# Mutating an antibody Fv against a plasmid stabilization protein

The target is a plasmid stabilization protein from Pseudomonadota: MRHFFSAEALSDLQRLHDFIAQENPAAASHVARELLDGISGLRRFPRMGKRVVIAPEQQAPDEIRDWLTGNYIVRYLILDDRIIILRIWHGKEDRG

The starting Fv, numbered sequentially along each chain, is: VH: QVQLVQSGAEVKKPGSSVKVSCKASGYTFTSYTLHWVRQAPGQGLEWMGWIVHLNGWTQYNEKFKGRVTITADKSTSTAYMELSSLRSEDTAVYYCARSNYEPDYWGQGTTVTVSS VL: DIQMTQSPSSLSASVGDRVTITCKASQNIYNFLAWYQQKPGKAPKSLISSTKKRPSGVPSRFSGSGSGTDFTLTISSLQPEDFATYFCQQTLDDPLTFGQGTKVEIK

Predicted starting complex, target first:
Amino acid sequence: MRHFFSAEALSDLQRLHDFIAQENPAAASHVARELLDGISGLRRFPRMGKRVVIAPEQQAPDEIRDWLTGNYIVRYLILDDRIIILRIWHGKEDRG
Amino acid sequence: QVQLVQSGAEVKKPGSSVKVSCKASGYTFTSYTLHWVRQAPGQGLEWMGWIVHLNGWTQYNEKFKGRVTITADKSTSTAYMELSSLRSEDTAVYYCARSNYEPDYWGQGTTVTVSS
Amino acid sequence: DIQMTQSPSSLSASVGDRVTITCKASQNIYNFLAWYQQKPGKAPKSLISSTKKRPSGVPSRFSGSGSGTDFTLTISSLQPEDFATYFCQQTLDDPLTFGQGTKVEIK
């Protein structure tokens, strides 16, 4: 099973790197590595992520899940032959 | 201020390769992703791929997988797109575009003509 | 691949008209859609991202809507500078395909 980053997820990755780099450039260099390691586990067991709850009367499709890896939340879509990384946040404060 | 300056027009024979450069200035090169998009004469837009300059990660349109290579040199703030095994249908204007959620600045385009 | 189909292929309208361009995806792309404007001889320029997000500097007469497979770009009051070709692009999955374009001509 392979992965693909949506254009939005790519922009999220860049944003997270730049946000961290303002205070700690060395820590920022690890962001991509930490996310790749988490995605490796996710590709092997794609349904281990949690279902997304949008609102009391809005349910996300079962194939859309969130997975916490390190300090990041990875929202992804499960397809037959791949996962698509939809969005990436640092904790809940970045879900805006 | 922000500029993406691409290399000049090229005329190539079928079976050869072309390498287009895109030199960035007026911003922090590693703070934006870079996309490559082409447009055949009188046609629409076709996404080729992108690169994250931080770590060299690329994603390619599968149509071009095996023929396209996107690279960057952080020390010169220059990105490159190389297309190999050229065919007449590769005749197009090739654009680089920087992006942060949306492409906000585009290069001027590089015309590549493939003819025998 | 996800096919993106725009309609109409072209249209003519007068200054001040409300113009609507549609884009249909061959499968669910949720809200992962962008709109671009291209004037003759120029590179494309971003108008809308994530279906409805308008970047700073894009006039408020441009708006986007839709979800799933059906999306719309609306120009509420067409201006002479809006003569251009408009493209949608799905941003969800490889390859990041564009629609074929809609040419808007000012009468």

All structures and binding effects described here come from computer prediction, not from laboratory measurement.

## 1. Heavy W57L and light D93E

Applied together, heavy W57L and light D93E are predicted to be highly detrimental to binding. In the starting design, heavy Trp57 in CDR-H2 covers target Phe5, Leu13 and Leu36, while light Asp93 in CDR-L3 forms a salt bridge with target Arg82 and rests against Ile84.

Leucine offers less hydrophobic surface, and glutamate extends the charge farther. Either could be responsible, but the candidate has no reliable pose to inspect. The starting design stays.

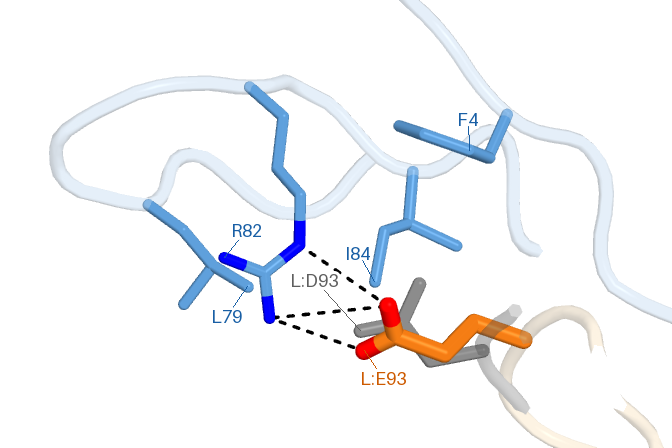
Light D93E near target Phe4, Leu79, Arg82 and Ile84, with the old side chain gray, the new one orange and target residues blue. Dashes in these pictures mark polar contacts in a single prediction; a bond that most other predictions lack is treated as absent in the text.

## 2. Heavy S31Y and light L92M

The heavy S31Y, light L92M candidate is predicted to bind far worse and is dropped. Heavy Ser31 in CDR-H1 only grazes target Gln14 and Asp18, and light Leu92 in CDR-L3 lies against Ile84 on a target strand. Tyrosine may crowd the first site, or flexible methionine may fit the second less snugly. With the pose uncertain, neither can be singled out.

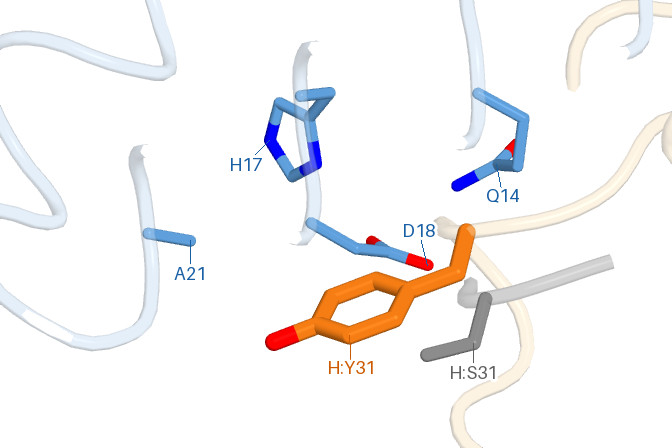
Heavy S31Y, overlaid on the earlier pose, near target Gln14, His17, Asp18 and Ala21.

## 3. Light S50N

For light S50N, the prediction is weakened binding relative to the best design so far. Light Ser50 in CDR-L2 sits just within reach of target Glu8. Asparagine is also polar but larger, and the candidate cannot be placed with confidence. So faint an original contact does little to explain the loss. Serine stays.

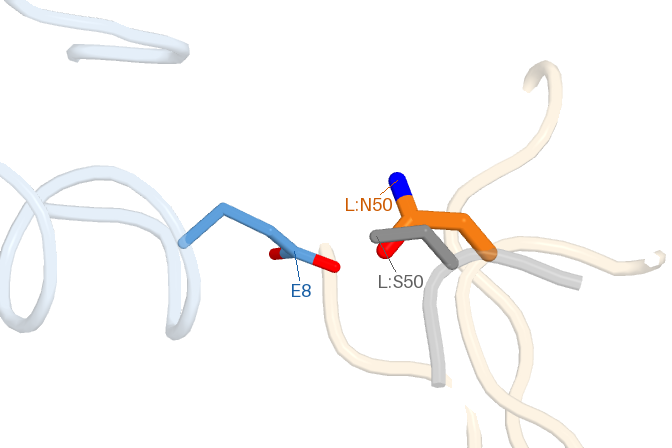
Light S50N beside target Glu8.

## 4. Heavy S31K, heavy Y101E and light Y30R

With heavy S31K, heavy Y101E and light Y30R, predicted engagement with the target fades sharply. Heavy Ser31 has little contact to lose, but heavy Tyr101 in CDR-H3 lies against target Ser11 and Asp12 and hydrogen-bonds to both, as well as to Arg15. Light Tyr30 in CDR-L1 covers target Pro61, Ile64 and Leu77.

That nonpolar patch seems a poor home for arginine, although no dependable pose emerges and the three new charges cannot be judged separately. None is kept.

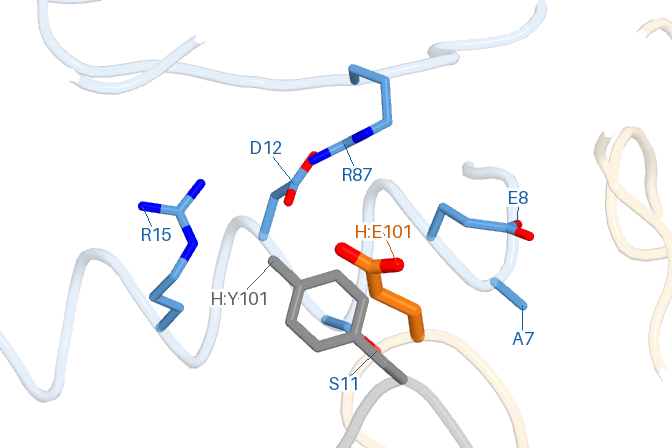
Heavy Y101E, overlaid on the earlier pose, near target Glu8, Ser11, Asp12 and Arg15.

## 5. Heavy V52Y and heavy N55Y

Applied to this binder, heavy V52Y and heavy N55Y are predicted to benefit binding. Both lie in CDR-H2, where Val52 merely brushes target Leu10 and Gln14, and Asn55 hardly reaches target Ala32. Now heavy Tyr52 packs against target Leu13, while heavy Tyr55 rests on Ala32 and hydrogen-bonds to its backbone.

Nearby, heavy Tyr32 gains packing and heavy Thr33 a hydrogen bond with target Gln14, while heavy Tyr101 loses its bonds to target Ser11 and Asp12. The rings plausibly fill spare room against the target's helices. The pair shares the credit and gives the best design so far.

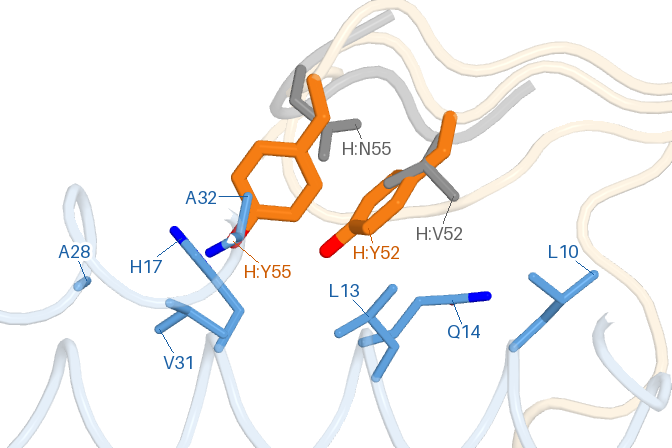
Heavy V52Y and N55Y near target Leu10, Leu13, Gln14, His17 and Ala32.

## 6. Light S50P

The light S50P candidate is dropped, as its predicted binding is much worse. Proline removes the hydroxyl at the fringe of target Glu8 and restricts the backbone, which might distort CDR-L2. No trustworthy pose is available to check this.

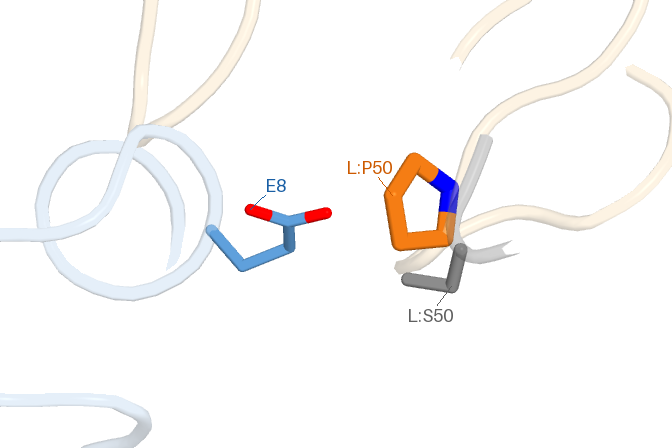
Light S50P, overlaid on the earlier pose, beside target Glu8.

## 7. Light F32Y

For light F32Y, the computed verdict is greatly weakened binding. In CDR-L1, phenylalanine and tyrosine both lie against target Ser6, Glu8 and Leu86, and heavy Thr33 and Tyr52 even gain contacts with target Gln14.

The contacts therefore do not explain the result. One possibility is that the added hydroxyl is shielded from water without finding a partner. Phenylalanine stays.

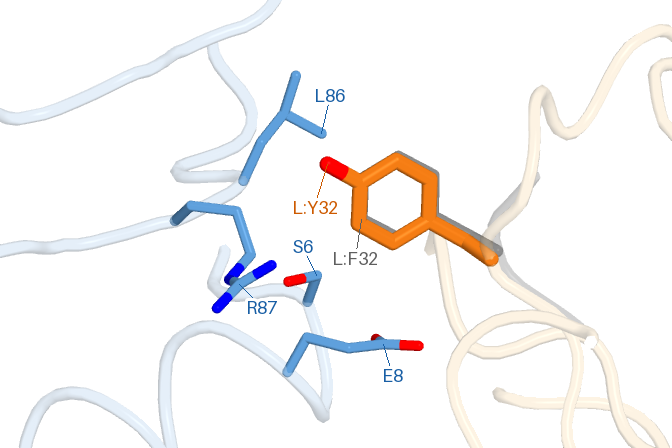
Light F32Y among target Ser6, Glu8, Leu86 and Arg87.

## 8. Light T91K, L92N and D93N

With light T91K, L92N and D93N, the modelled hold on the target falls away steeply. In the best design so far, light Thr91 nestles against target Ala7, shares a backbone-to-backbone hydrogen bond with it, and also bonds to Glu8. Light Leu92 covers target Leu77 and Ile84, and light Asp93 pairs with target Arg82.

The mutations put a long side chain in a close-fitting site, make a hydrophobic contact polar and neutralize a salt-bridge partner. Any of these could explain why no clear pose is found, and all are discarded.

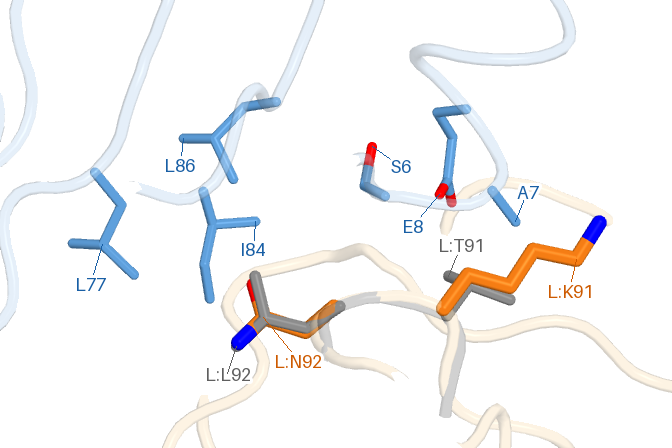
Light T91K and L92N, overlaid on the earlier pose, near target Ala7, Glu8, Leu77 and Ile84.

## 9. Heavy Y55F

Applied alone, heavy Y55F is predicted to be very harmful to binding. Phenylalanine keeps the ring that rests on target Ala32 but lacks the hydroxyl that can bond to its backbone. The pose becomes unreliable, suggesting that the polar tip matters on this ring. Tyrosine stays.

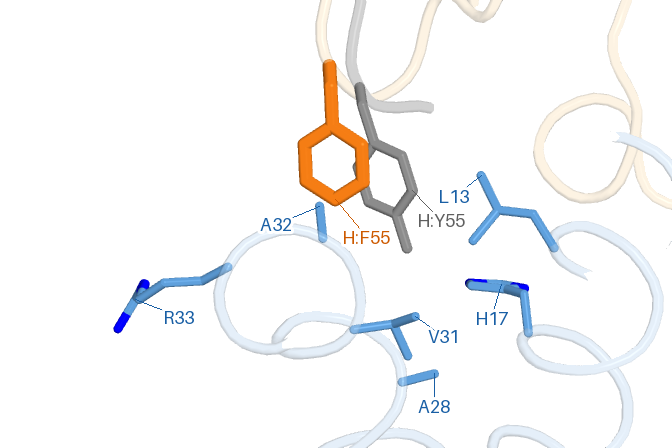
Heavy Y55F, overlaid on the earlier pose, near target Leu13, His17, Val31 and Ala32.

## 10. Heavy Y52G and light S50G

The heavy Y52G, light S50G candidate is expected to bind far worse and is set aside. Heavy Gly52 gives up the packing on target Leu13 and only skims Gln14, while light Gly50 makes no consistent contact.

Heavy Tyr32 and Thr33 lose their contacts with target Gln14, and heavy Gln59 leaves target Phe4, although heavy Tyr101 regains its backbone bond to target Ser11. Removing the ring probably loosens the surrounding interface, but either glycine may contribute.

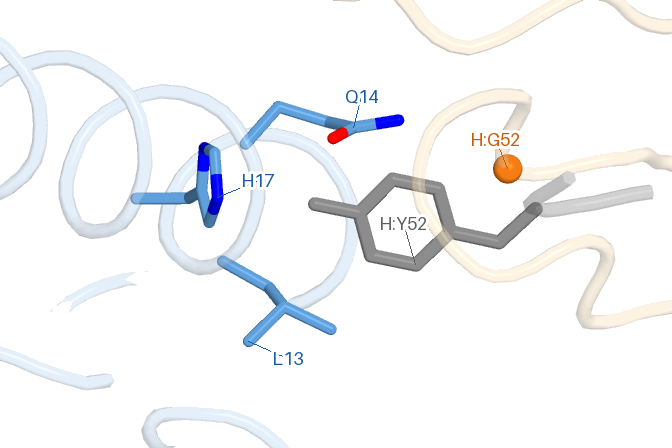
Heavy Y52G near target Leu13, Gln14 and His17.

## 11. Light L92Y

For light L92Y, the prediction is binding far weaker than that of the best design so far. Light Leu92 fits against target Leu77 and Ile84, whereas the tyrosine candidate finds no convincing pose. These aliphatic strand residues seem to suit a branched, nonpolar partner better than a long, flat ring. Leucine stays.

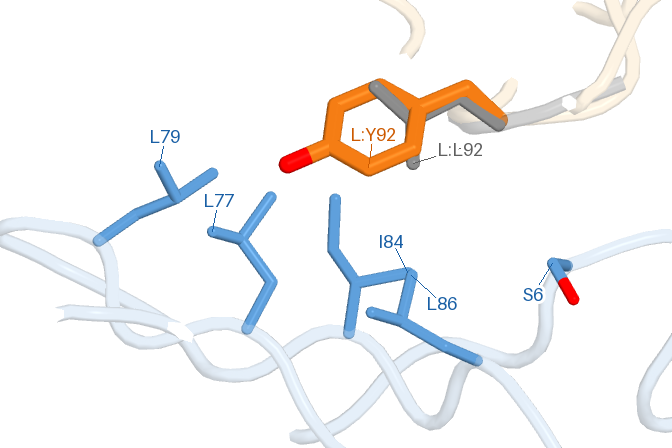
Light L92Y, overlaid on the earlier pose, near target Leu77, Leu79, Ile84 and Leu86.

## 12. Heavy T33Y and heavy Y101N

With heavy T33Y and Y101N, engagement is predicted to weaken severely. Heavy Thr33 in CDR-H1 touches target Leu10 and hydrogen-bonds to Gln14, while heavy Tyr101 leans on target Ser11. Tyrosine may be too bulky in place of threonine so close to the helix, but the pose is uncertain and the asparagine's effect is not isolated. Neither is kept.

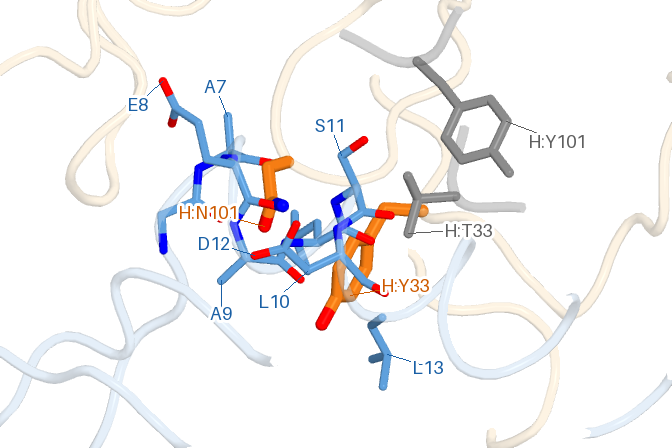
Heavy T33Y and Y101N, overlaid on the earlier pose, near target Ala7, Leu10, Ser11 and Asp12.

## 13. Light L96F

Applied to the best design so far, light L96F is predicted to help binding. At this stage, light Leu96 in CDR-L3 makes only glancing contact with target Ala7. Phenylalanine packs against both Ser6 and Ala7, where a target loop leads into a helix. Their small side chains probably leave room that the ring fills. The mutation is carried forward.

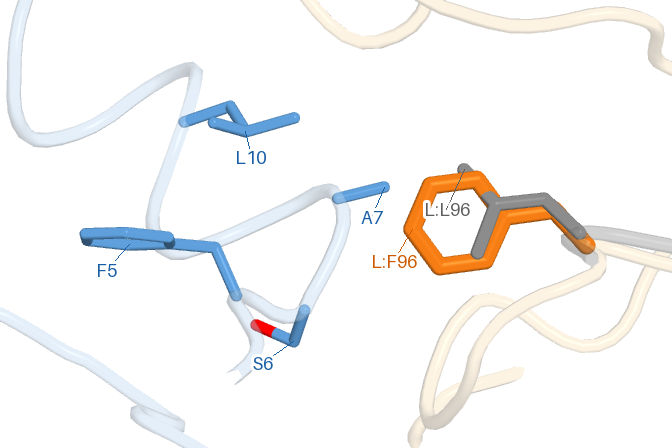
Light L96F near target Phe5, Ser6, Ala7 and Leu10.

## 14. Heavy S31R, light S50P and light T91F

The candidate with heavy S31R, light S50P and light T91F is computed to bind much worse and is dropped. Heavy Ser31 by now hydrogen-bonds to target His17, light Ser50 borders target Glu8, and light Thr91 holds Ala7 and Glu8.

No firm pose results. Light S50P was already strongly unfavorable alone in candidate 6, so this outcome says little about the other two mutations.

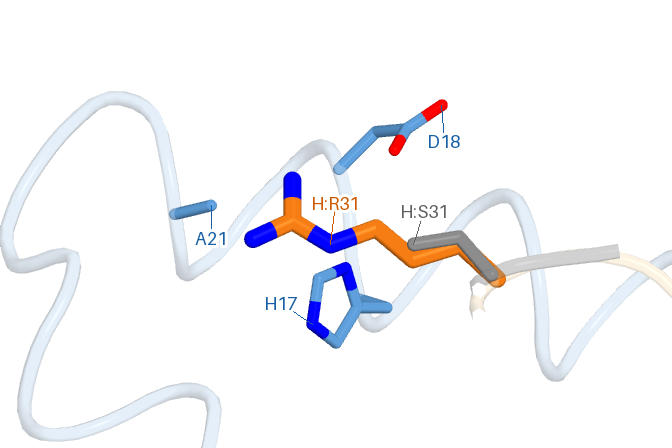
Heavy S31R, overlaid on the earlier pose, near target His17, Asp18 and Ala21.

## 15. Heavy T33V, S99L and Y101E

For heavy T33V, S99L and Y101E, the prediction is improved binding relative to the best design so far. Heavy Val33 keeps threonine's contact with target Leu10 and adds packing and a hydrogen bond from its own backbone to Gln14. Heavy Leu99 in CDR-H3 just reaches target Ser11, where serine had no stable contact. Heavy Glu101 trades packing on target Ser11 for a hydrogen bond to Gln14.

Heavy Tyr52, Tyr55 and Asn100 gain packing on target Gln14, Leu13 and Ala7 respectively, while heavy Ser31 loses its bond to target His17. A closer fit along this helix plausibly explains the gain, and all three mutations are kept. Heavy Y101E also appears in candidate 4, so a combination's failure need not rule out each member.

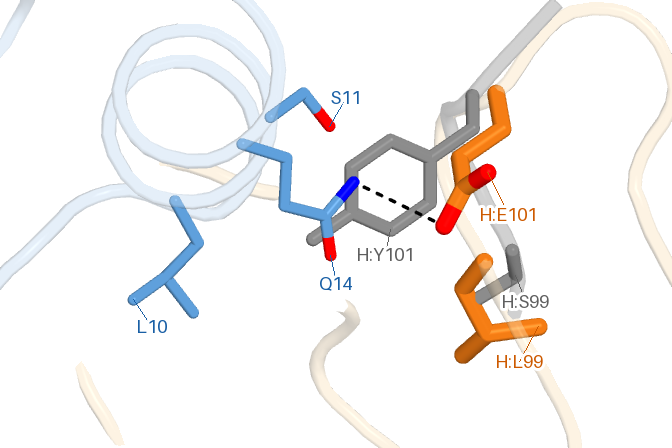
Heavy Y101E and S99L near target Leu10, Ser11 and Gln14.

## What this target wants from a binder

Candidate 15 is the best design overall, with a confidently modelled interface and predicted binding far better than at the start. It carries heavy T33V, V52Y, N55Y, S99L and Y101E, plus light L96F.

Its sequence is: VH: QVQLVQSGAEVKKPGSSVKVSCKASGYTFTSYVLHWVRQAPGQGLEWMGWIYHLYGWTQYNEKFKGRVTITADKSTSTAYMELSSLRSEDTAVYYCARLNEEPDYWGQGTTVTVSS VL: DIQMTQSPSSLSASVGDRVTITCKASQNIYNFLAWYQQKPGKAPKSLISSTKKRPSGVPSRFSGSGSGTDFTLTISSLQPEDFATYFCQQTLDDPFTFGQGTKVEIK

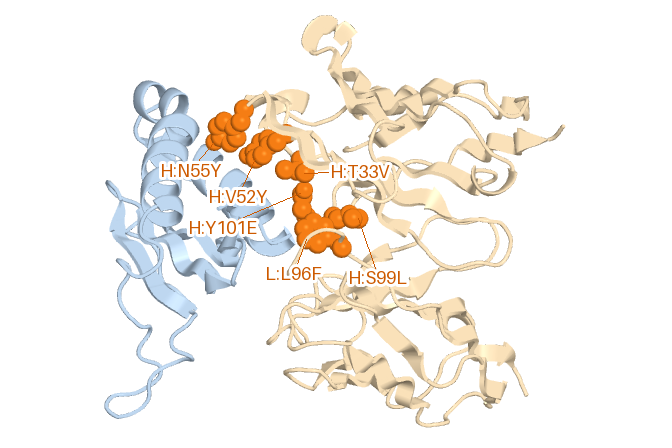
The final complex, with the target pale blue, the binder pale orange and side chains that differ from the start shown as orange spheres.

The predictions favor aromatic coverage of target Phe5, Leu10, Leu13, Ala32 and Leu36, supplied by heavy Trp50, Tyr52, Tyr55 and Trp57. Tyrosine is preferred over phenylalanine at heavy 55, although its bond to target Ala32 is absent from the final model. Target Gln14 takes both packing and hydrogen bonds, from compact heavy Val33, aromatic Tyr52 and polar Glu101.

On the light chain, the models favor phenylalanine at 32 and 96 around target Ser6, and small hydroxyl-bearing residues at 50 and 91, both finally bonded to target Glu8. Light Tyr30 and Leu92 cover the hydrophobic strand residues Ile64, Leu77 and Ile84 of the target, with light Asp93 answering the charge of target Arg82.

The clearest things to avoid, according to single-mutation predictions, are tyrosine at light 32 or 92, asparagine or proline at light 50, and phenylalanine at heavy 55. Added bulk fares best at selected underfilled sites beside the target's helices, with the close-fitting CDR-L3 contacts left intact.